A nanobody against phosphoribosylglycinamide formyltransferase

The surface we are looking at is a patch of helices and adjoining loops, with charged, polar and greasy side chains close together. It belongs to phosphoribosylglycinamide formyltransferase from Negativicutes, and our sequence may represent just one domain of the protein.

Here is the target: MTGEELALEIRKLLLIEGNISETQAAKLIGMSQQNFSQKLKSGTLRYSEVNKLLNALGYEITWNKTKSPNND

And here is the starting binder, a nanobody of 125 residues: QVQLVESGGGSVQAGGSLRLSCAASGNTSDIYQMGWFRQGPGKEREGVASIRTVLGRTYYTDSVKGRFTISQDNAKNTIYLQMNSLKPEDTAMYFCAGANVAGDDVDAPDRYDYWGRGTQVTVSS

The two are predicted to dock like this:
């Protein structure tokens, strides 16, 4: 997932969860709106920042191990 | 790590009012949902009201809508439950709860990571 794709997914979630503004989203994670908007555009949000935002929206980040190439 | 302490319980006649408080302390910056649950005599614990801590959205079980109001004071890491027009069926142990992941439901105890010890509310007829 590219930073651009992540930014799009985050904007979709903000819309779905009640049309949450970038100002409100930045407040959720203790960041200025200007800094949040720039990091979102440039794809430079840190994992901790993304995780906090998603948890506040009701989502958890999980890892799923991919299957190994077929050896059967 | 996170402690939740309820206060404001007591006895009141039907039609009366009480205000519960729940103070959160410790590592509270990642608590995105708080709520009130209650357990009456011989009943299962049920959700009463919840609030998203930053967004401020509130949710209520049907039996308390219009009578109970959940609110918060973020500067004090405290939530409140104003209980008006109390009925004998509101008699219960009331528990404060907090969660690291927010939600839209009011009666989902498995969502909550932190629990207070409870405060008793008794409503006499």
């Amino acid at each position: 997932m590219t930073g651009e794709e992540l930014a799009l997914e985050i904007r979709k979630l903000l819309l779905i969860e009640g049309n949450i503004s970038e100002t409100q989203a930045a407040k959720l994670i203790g960041m200025s709106q200007q800094n949040f908007s720039q990091k979102l555009k440039s794809g430079t949000l840190r994992y901790s920042e993304v995780n906090k935002l998603l948890n506040a929206l009701g989502y958890e980040i999980t890892w799923n191990k991919t299957k190994s190439p077929n050896n059967d | 790590q996170v402690q939740l302490v309820e206060s404001g319980g007591g006895s009141v006649q039907a039609g009366g009012s009480l205000r519960l408080s729940c103070a959160a302390s410790g590592n509270t910056s990642d608590i995105y949902q708080m709520g009130w649950f209650r357990q009456g005599p011989g009943k299962e614990r049920e959700g009463v009201a919840s609030i998203r801590t930053v967004l401020g959205r509130t949710y209520y079980t049907d039996s308390v809508k219009g009578r109970f109001t959940i609110s918060q004071d973020n500067a004090k890491n405290t939530i409140y439950l104003q209980m008006n027009s109390l009925k004998p069926e509101d008699t219960a142990m009331y528990f404060c709860a907090g969660a690291n992941v927010a939600g839209d439901d009011v009666d989902a105890p498995d969502r909550y990571d932190y629990w207070g010890r409870g405060t008793q509310v008794t409503v006499s007829s």

On the target, the helices contribute Glu17, Leu28, Lys52, Asn55 and Ala56 to the patch, and the loops add Gly18, Ile20, Gly58, Tyr59 and Glu60. Numbering runs sequentially along each chain and follows no antibody scheme. Every structure and binding outcome here is computed, not measured. At each step a script alters the working design, meaning the best so far, and we compare the two.

Step 1. We begin with three changes to the binder: p.Asp30Asn and p.Tyr32Phe in CDR1, and p.Arg52Asn in CDR2. The starting design cannot be placed reliably on the target, so the old residues have no known partners. The sequence containing these changes is predicted to bind more loosely. Its placement is also uncertain, so contacts offer no explanation, and we cannot blame any one change. We keep the starting design.

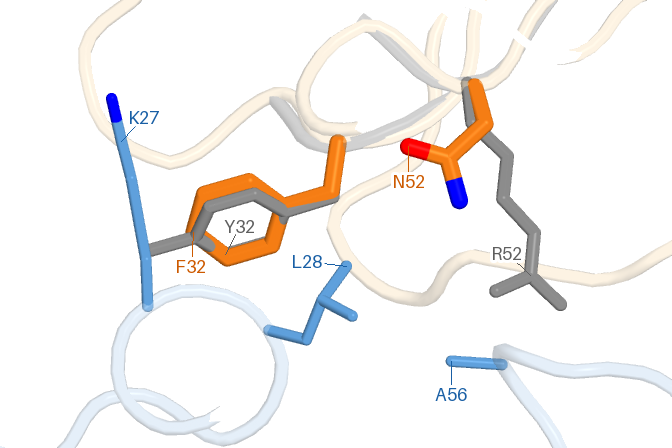
The p.Tyr32Phe and p.Arg52Asn changes near target Lys27, Leu28 and Ala56, with the old binder laid onto the new pose, old side chains in gray, new ones in orange and target residues in blue. Dashes in these pictures mark polar contacts in a single prediction; the text goes by what most predictions agree on, which may be fewer bonds.

Step 2. Next is p.Leu55Asp, which puts an acid in place of a greasy CDR2 residue whose partners are likewise unknown. On the matter of this change, predicted binding is essentially unaffected. With neither version settling into a dependable position, we learn little about this residue. Leucine stays.

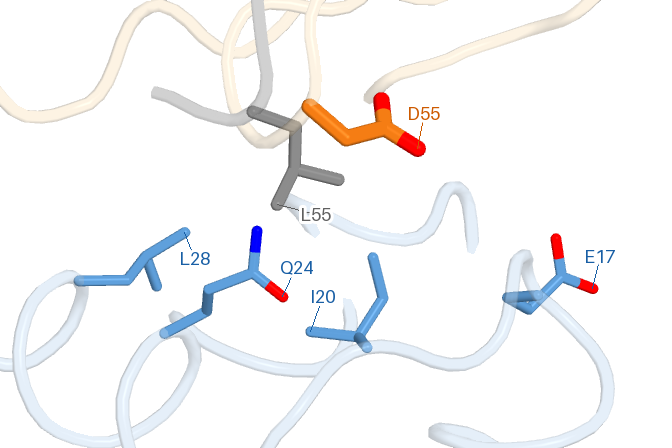
The p.Leu55Asp change, with target Glu17, Ile20, Gln24 and Leu28.

Step 3. Next door in CDR2, p.Val54Gly removes a branched side chain, again with no contacts we can assign. With it installed, the nanobody is expected to prove a superior binder. A credible pose now emerges, in which Gly54 just grazes target Leu28. Perhaps valine crowds the approach, or glycine lets the loop bend more comfortably. Gly54 enters the working design.

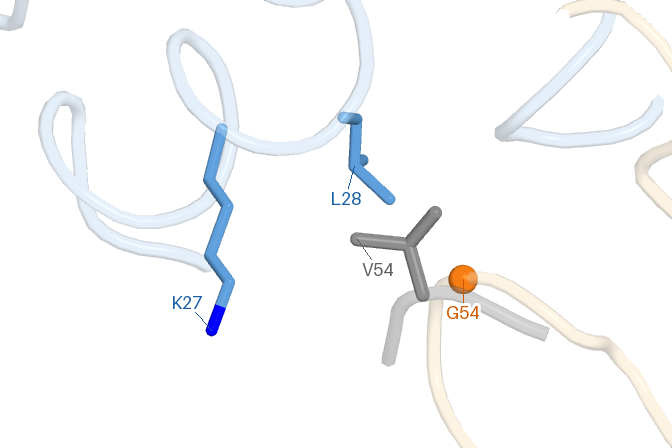
The p.Val54Gly change, with target Lys27 and Leu28.

Step 4. Now take p.Arg52His in CDR2, where the arginine only brushes target Glu17, Ala56 and Leu57. With this change, the model suggests, the binder may well bind more avidly. His52 hydrogen-bonds to the backbone of target Ala56. Elsewhere, binder Asp30 gains a salt bridge with target Lys52 and binder Tyr32 a hydrogen bond to the backbone of target Leu28, while binder Leu55 loses its contact with target Ile20. The compact, polar ring seems to let the whole binder seat itself better. We carry His52 forward.

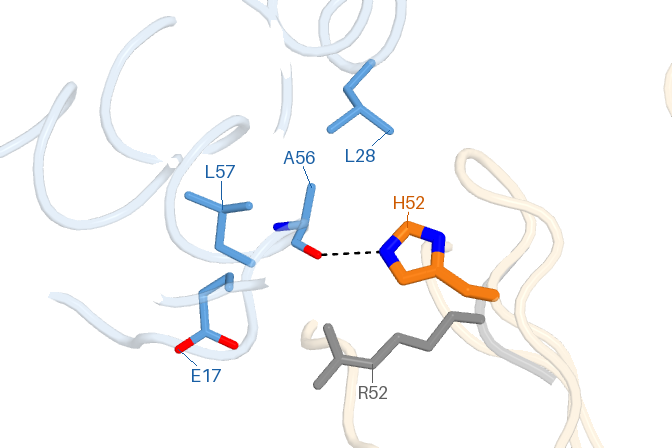
The p.Arg52His change, with target Glu17, Leu28, Ala56 and Leu57.

Step 5. Over in CDR3, p.Asp104Arg reverses the charge of a residue that has no lasting contact with the target. If you make this change, predicted binding goes up. Arg104 forms a salt bridge with target Glu17, and that is the likely reason: a long, positive side chain can reach an acid that aspartate would tend to repel. Arg104 joins the working design.

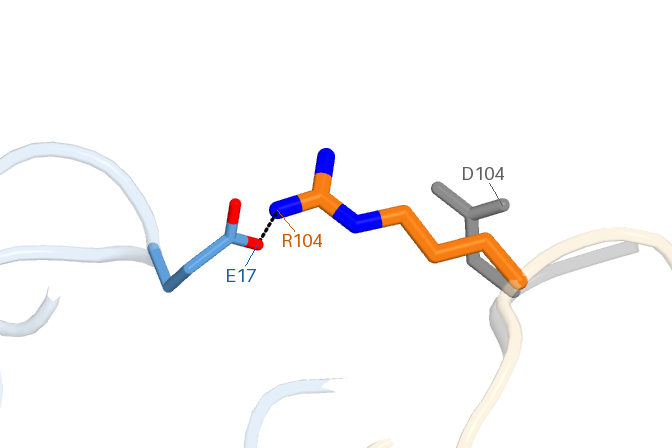
The p.Asp104Arg change, with target Glu17.

Step 6. Here p.Asp30Asn comes alone. This CDR1 aspartate lies against target Lys52 and makes a salt bridge with it. The sequence containing the neutral amide is predicted to bind with about the same tightness. Asn30 still rests on the lysine, but the salt bridge is gone. That pairing apparently adds little, as is often true of charges exposed to water. We stay with Asp30.

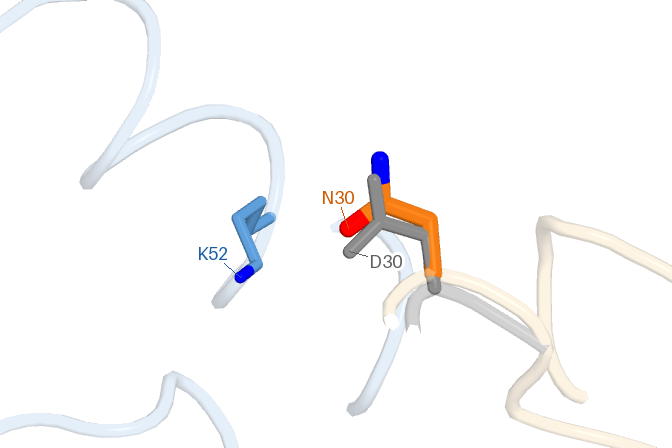
The p.Asp30Asn change, with target Lys52.

Step 7. Consider p.Ala102Arg in CDR3, where the alanine's backbone hydrogen-bonds to the backbone of target Asn55. Here predicted binding suffers badly. The binder can no longer be positioned with any confidence. A bond between backbones needs a close approach, which presumably leaves no room for a side chain as large as arginine. Ala102 remains.

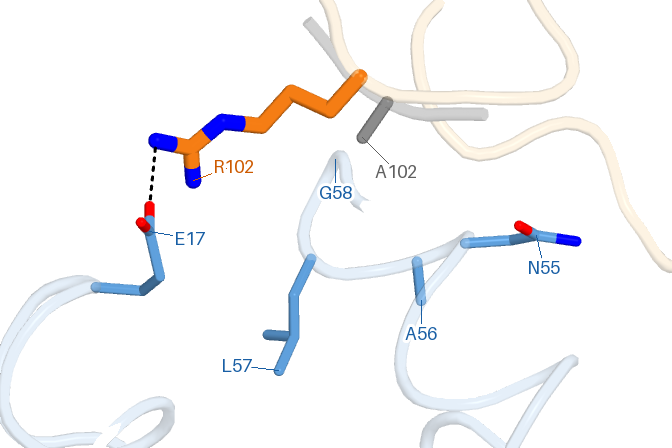
The p.Ala102Arg change, with target Glu17, Asn55, Ala56, Leu57 and Gly58.

Step 8. We return to CDR1 for p.Tyr32Leu. The tyrosine sits against target Asn55 and Ala56 and hydrogen-bonds to the backbone of target Leu28. With leucine installed, the nanobody is expected to prove a far inferior binder. Leu32 still meets Asn55 and Ala56, but the hydrogen bond disappears. Both the hydroxyl and the broad, flat ring have gone, and this step alone cannot tell us which is missed. We keep Tyr32.

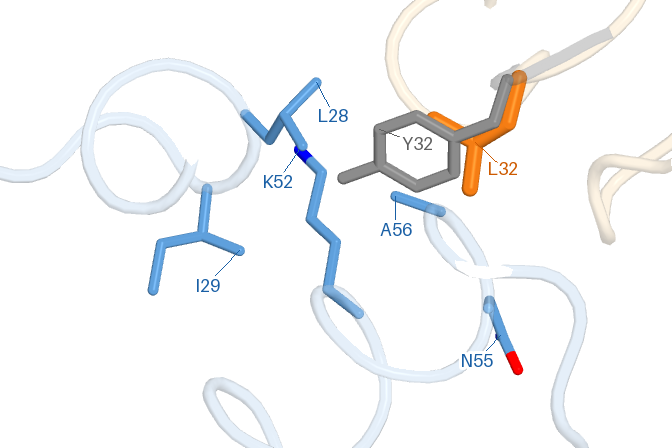
The p.Tyr32Leu change, with target Leu28, Ile29, Lys52, Asn55 and Ala56.

Step 9. In CDR3, p.Arg104Tyr replaces the arginine that pairs with target Glu17. With this change, the computed result is that the binder may well bind less avidly. Tyr104 finds no steady partner, just as the original aspartate finds none. Positive charge, more than bulk, therefore seems to be what counts here. Arg104 stays.

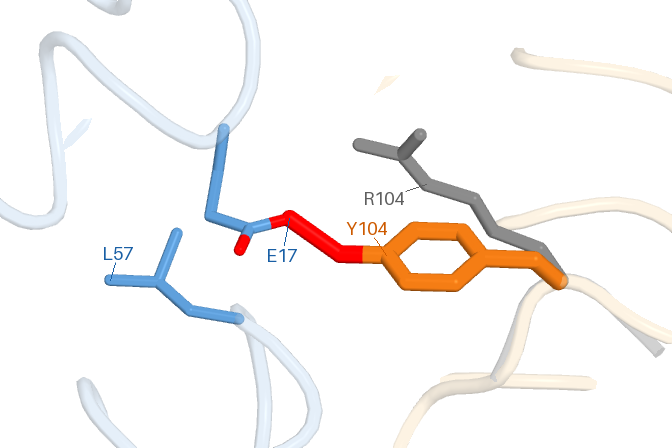
The p.Arg104Tyr change, with target Glu17 and Leu57.

Step 10. Now p.His52Phe swaps one ring for another in CDR2, where histidine bonds to the backbone of target Ala56. If you make this change, predicted binding goes down sharply. No trustworthy pose survives. Phenylalanine is somewhat larger and has no ring nitrogen for hydrogen bonding, so an aromatic ring alone appears insufficient. We retain His52.

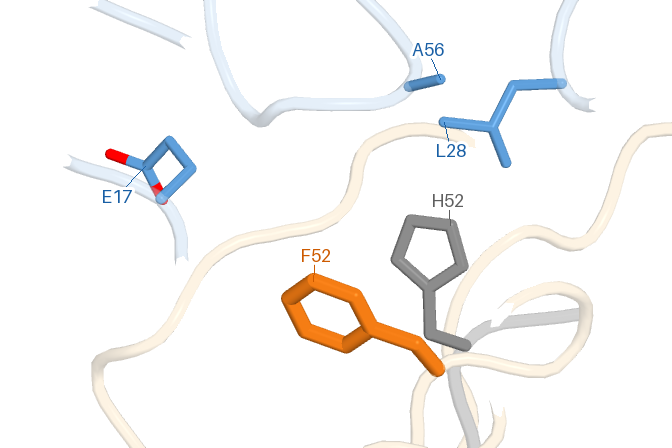
The p.His52Phe change, with target Glu17, Leu28 and Ala56.

Step 11. Three changes arrive together: p.Ser29Asp and p.Tyr32Phe in CDR1, and p.Gly103Ser in CDR3. Neither Ser29 nor Gly103 keeps contact with the target, while Tyr32 bonds to the backbone of target Leu28 and leans on Asn55 and Ala56. The sequence containing all three is predicted to bind more tightly. Asp29 lightly touches target Lys52, and Ser103 has no steady partner. Phe32 gives up the hydrogen bond but lies against target Lys52, Asn55 and Ala56. We cannot credit any single change, though the hydroxyl looks dispensable here, suggesting that what leucine lacks in step 8 is the ring. All three go forward.

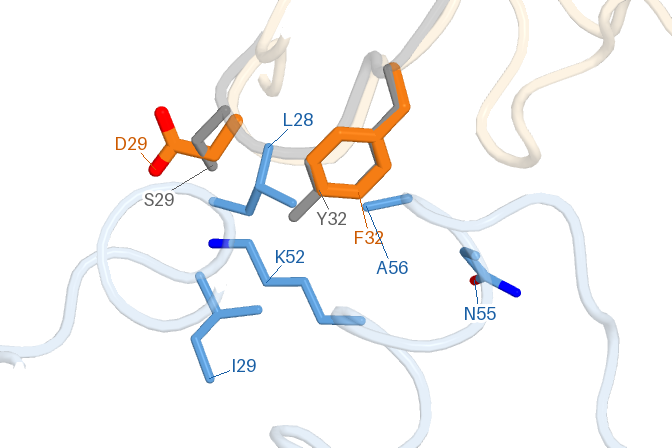
The p.Tyr32Phe and p.Ser29Asp changes, with target Leu28, Ile29, Lys52, Asn55 and Ala56.

Step 12. Next, p.Asn100Lys adds a positive charge to CDR3, at a residue that only skims target Asn55. As for predicted binding, it is about the same. Lys100 skims that asparagine too, and binder Asp30 loses its salt bridge with target Lys52. Position 100 looks peripheral, and once again that bridge seems to matter little. Asn100 stays.

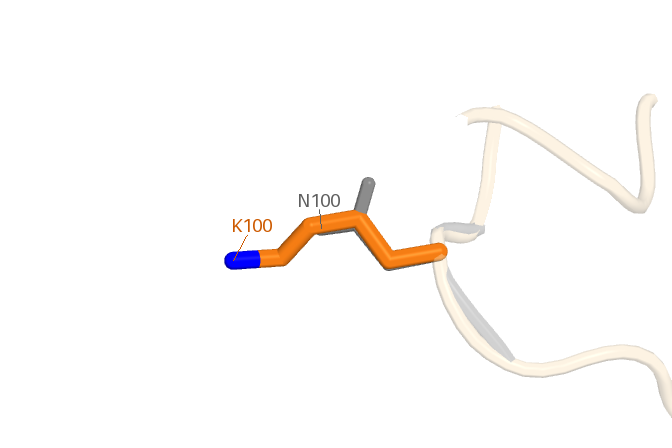
The p.Asn100Lys change, with no target residue close enough to be drawn.

Step 13. This step combines p.Asp29Gly and p.Asp30Arg in CDR1 with p.Gly54His in CDR2. Asp29 brushes target Lys52, Asp30 forms a salt bridge with it, and Gly54 grazes target Leu28. With these installed, the nanobody is expected to prove an inferior binder. Gly29 still brushes Lys52, Arg30 lies along that lysine and hydrogen-bonds to target Asn55, and His54 rests on target Leu28. These added contacts do not explain the decline. Trading two acids for a positive charge beside a lysine may be costly, as may bulk at position 54, but we cannot separate the effects. None is kept.

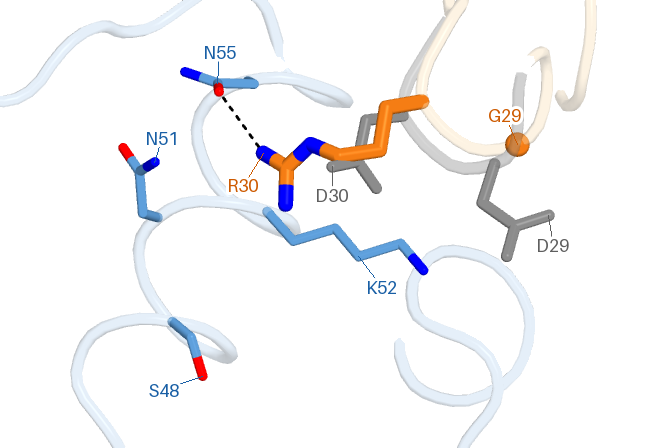
The p.Asp30Arg and p.Asp29Gly changes, with target Ser48, Asn51, Lys52 and Asn55.

Step 14. We revisit CDR2 with p.His52Ile, replacing the histidine that bonds to the backbone of target Ala56. The model suggests the binder may well bind far less avidly. As with phenylalanine, the pose becomes unreliable. Neither greasy side chain can make the hydrogen bond, and arginine is polar but long, so this spot probably calls for both polarity and the right shape. His52 remains.

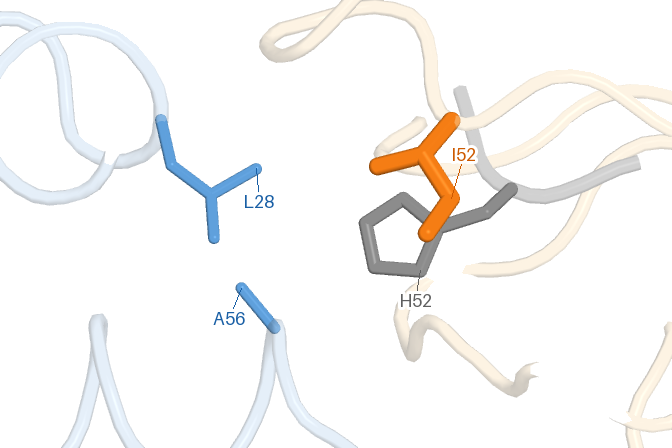
The p.His52Ile change, with target Leu28 and Ala56.

Step 15. In CDR3, p.Asp107Asn neutralizes an acid that has no persistent target contact. If you make this change, predicted binding more or less stays put. Asn107 has no such contact either, so the position probably lies outside the interface. We keep Asp107.

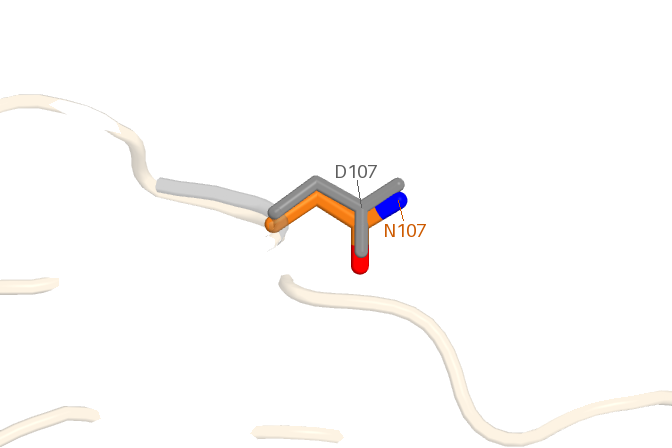
The p.Asp107Asn change, with no target residue close enough to be drawn.

Step 16. In CDR2, p.Leu55Val shortens a side chain that now nestles against target Leu28. The sequence containing valine is predicted to bind more loosely. Val55 hardly reaches Leu28, and the hydrogen bond from binder Arg57 to the backbone of target Glu17 is lost, though binder Arg104 gains one to that backbone. Leucine's reach probably helps seat the loop, a role that step 2, lacking a settled pose, cannot reveal. Leu55 stays.

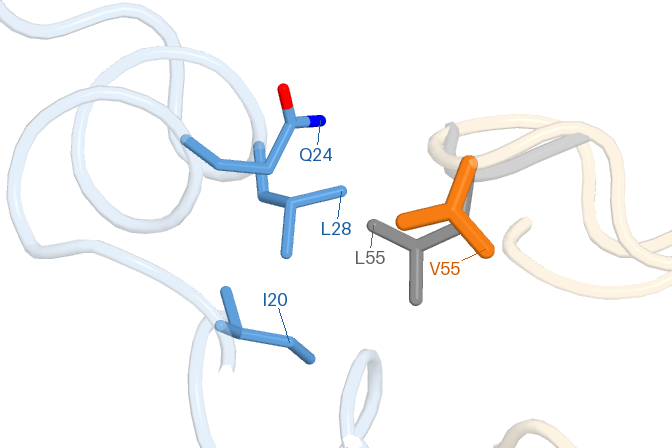
The p.Leu55Val change, with target Ile20, Gln24 and Leu28.

The best design overall is the one from step 11, carrying p.Ser29Asp, p.Tyr32Phe, p.Arg52His, p.Val54Gly, p.Gly103Ser and p.Asp104Arg. It is predicted to bind far better than the start, with a confidently modelled interface.

Here is its sequence: QVQLVESGGGSVQAGGSLRLSCAASGNTDDIFQMGWFRQGPGKEREGVASIHTGLGRTYYTDSVKGRFTISQDNAKNTIYLQMNSLKPEDTAMYFCAGANVASRDVDAPDRYDYWGRGTQVTVSS

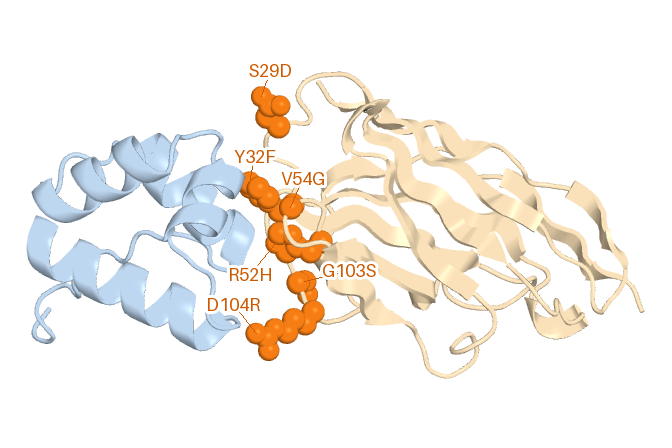
The whole final complex, with the target in pale blue, the binder in pale orange and side chains that differ from the start as orange spheres.

So what does this target want from a binder? In CDR1, the predictions favor an aromatic ring at position 32, lying against target Lys52, Asn55 and Ala56. Binder Asp30 pairs with that lysine, though asparagine does about as well. In CDR2, they favor histidine at 52 to bond with the backbone of target Ala56, glycine over valine at 54, and leucine at 55 to reach target Leu28. In CDR3, they favor small alanine at 102, backbone to backbone with target Asn55, and arginine at 104 for target Glu17.

Two more binder residues contribute contacts but are never varied: Arg57 bonds to the backbone of target Glu17, and Val101 rests on target Asn55, Gly58 and Glu60. Binder positions 100 and 107 tolerate the substitutions tried.

The predictions argue most strongly against a greasy side chain at binder position 52, bulky arginine at 102 and leucine in place of the ring at 32. They also disfavor shortening Leu55 and giving up the positive charge at 104.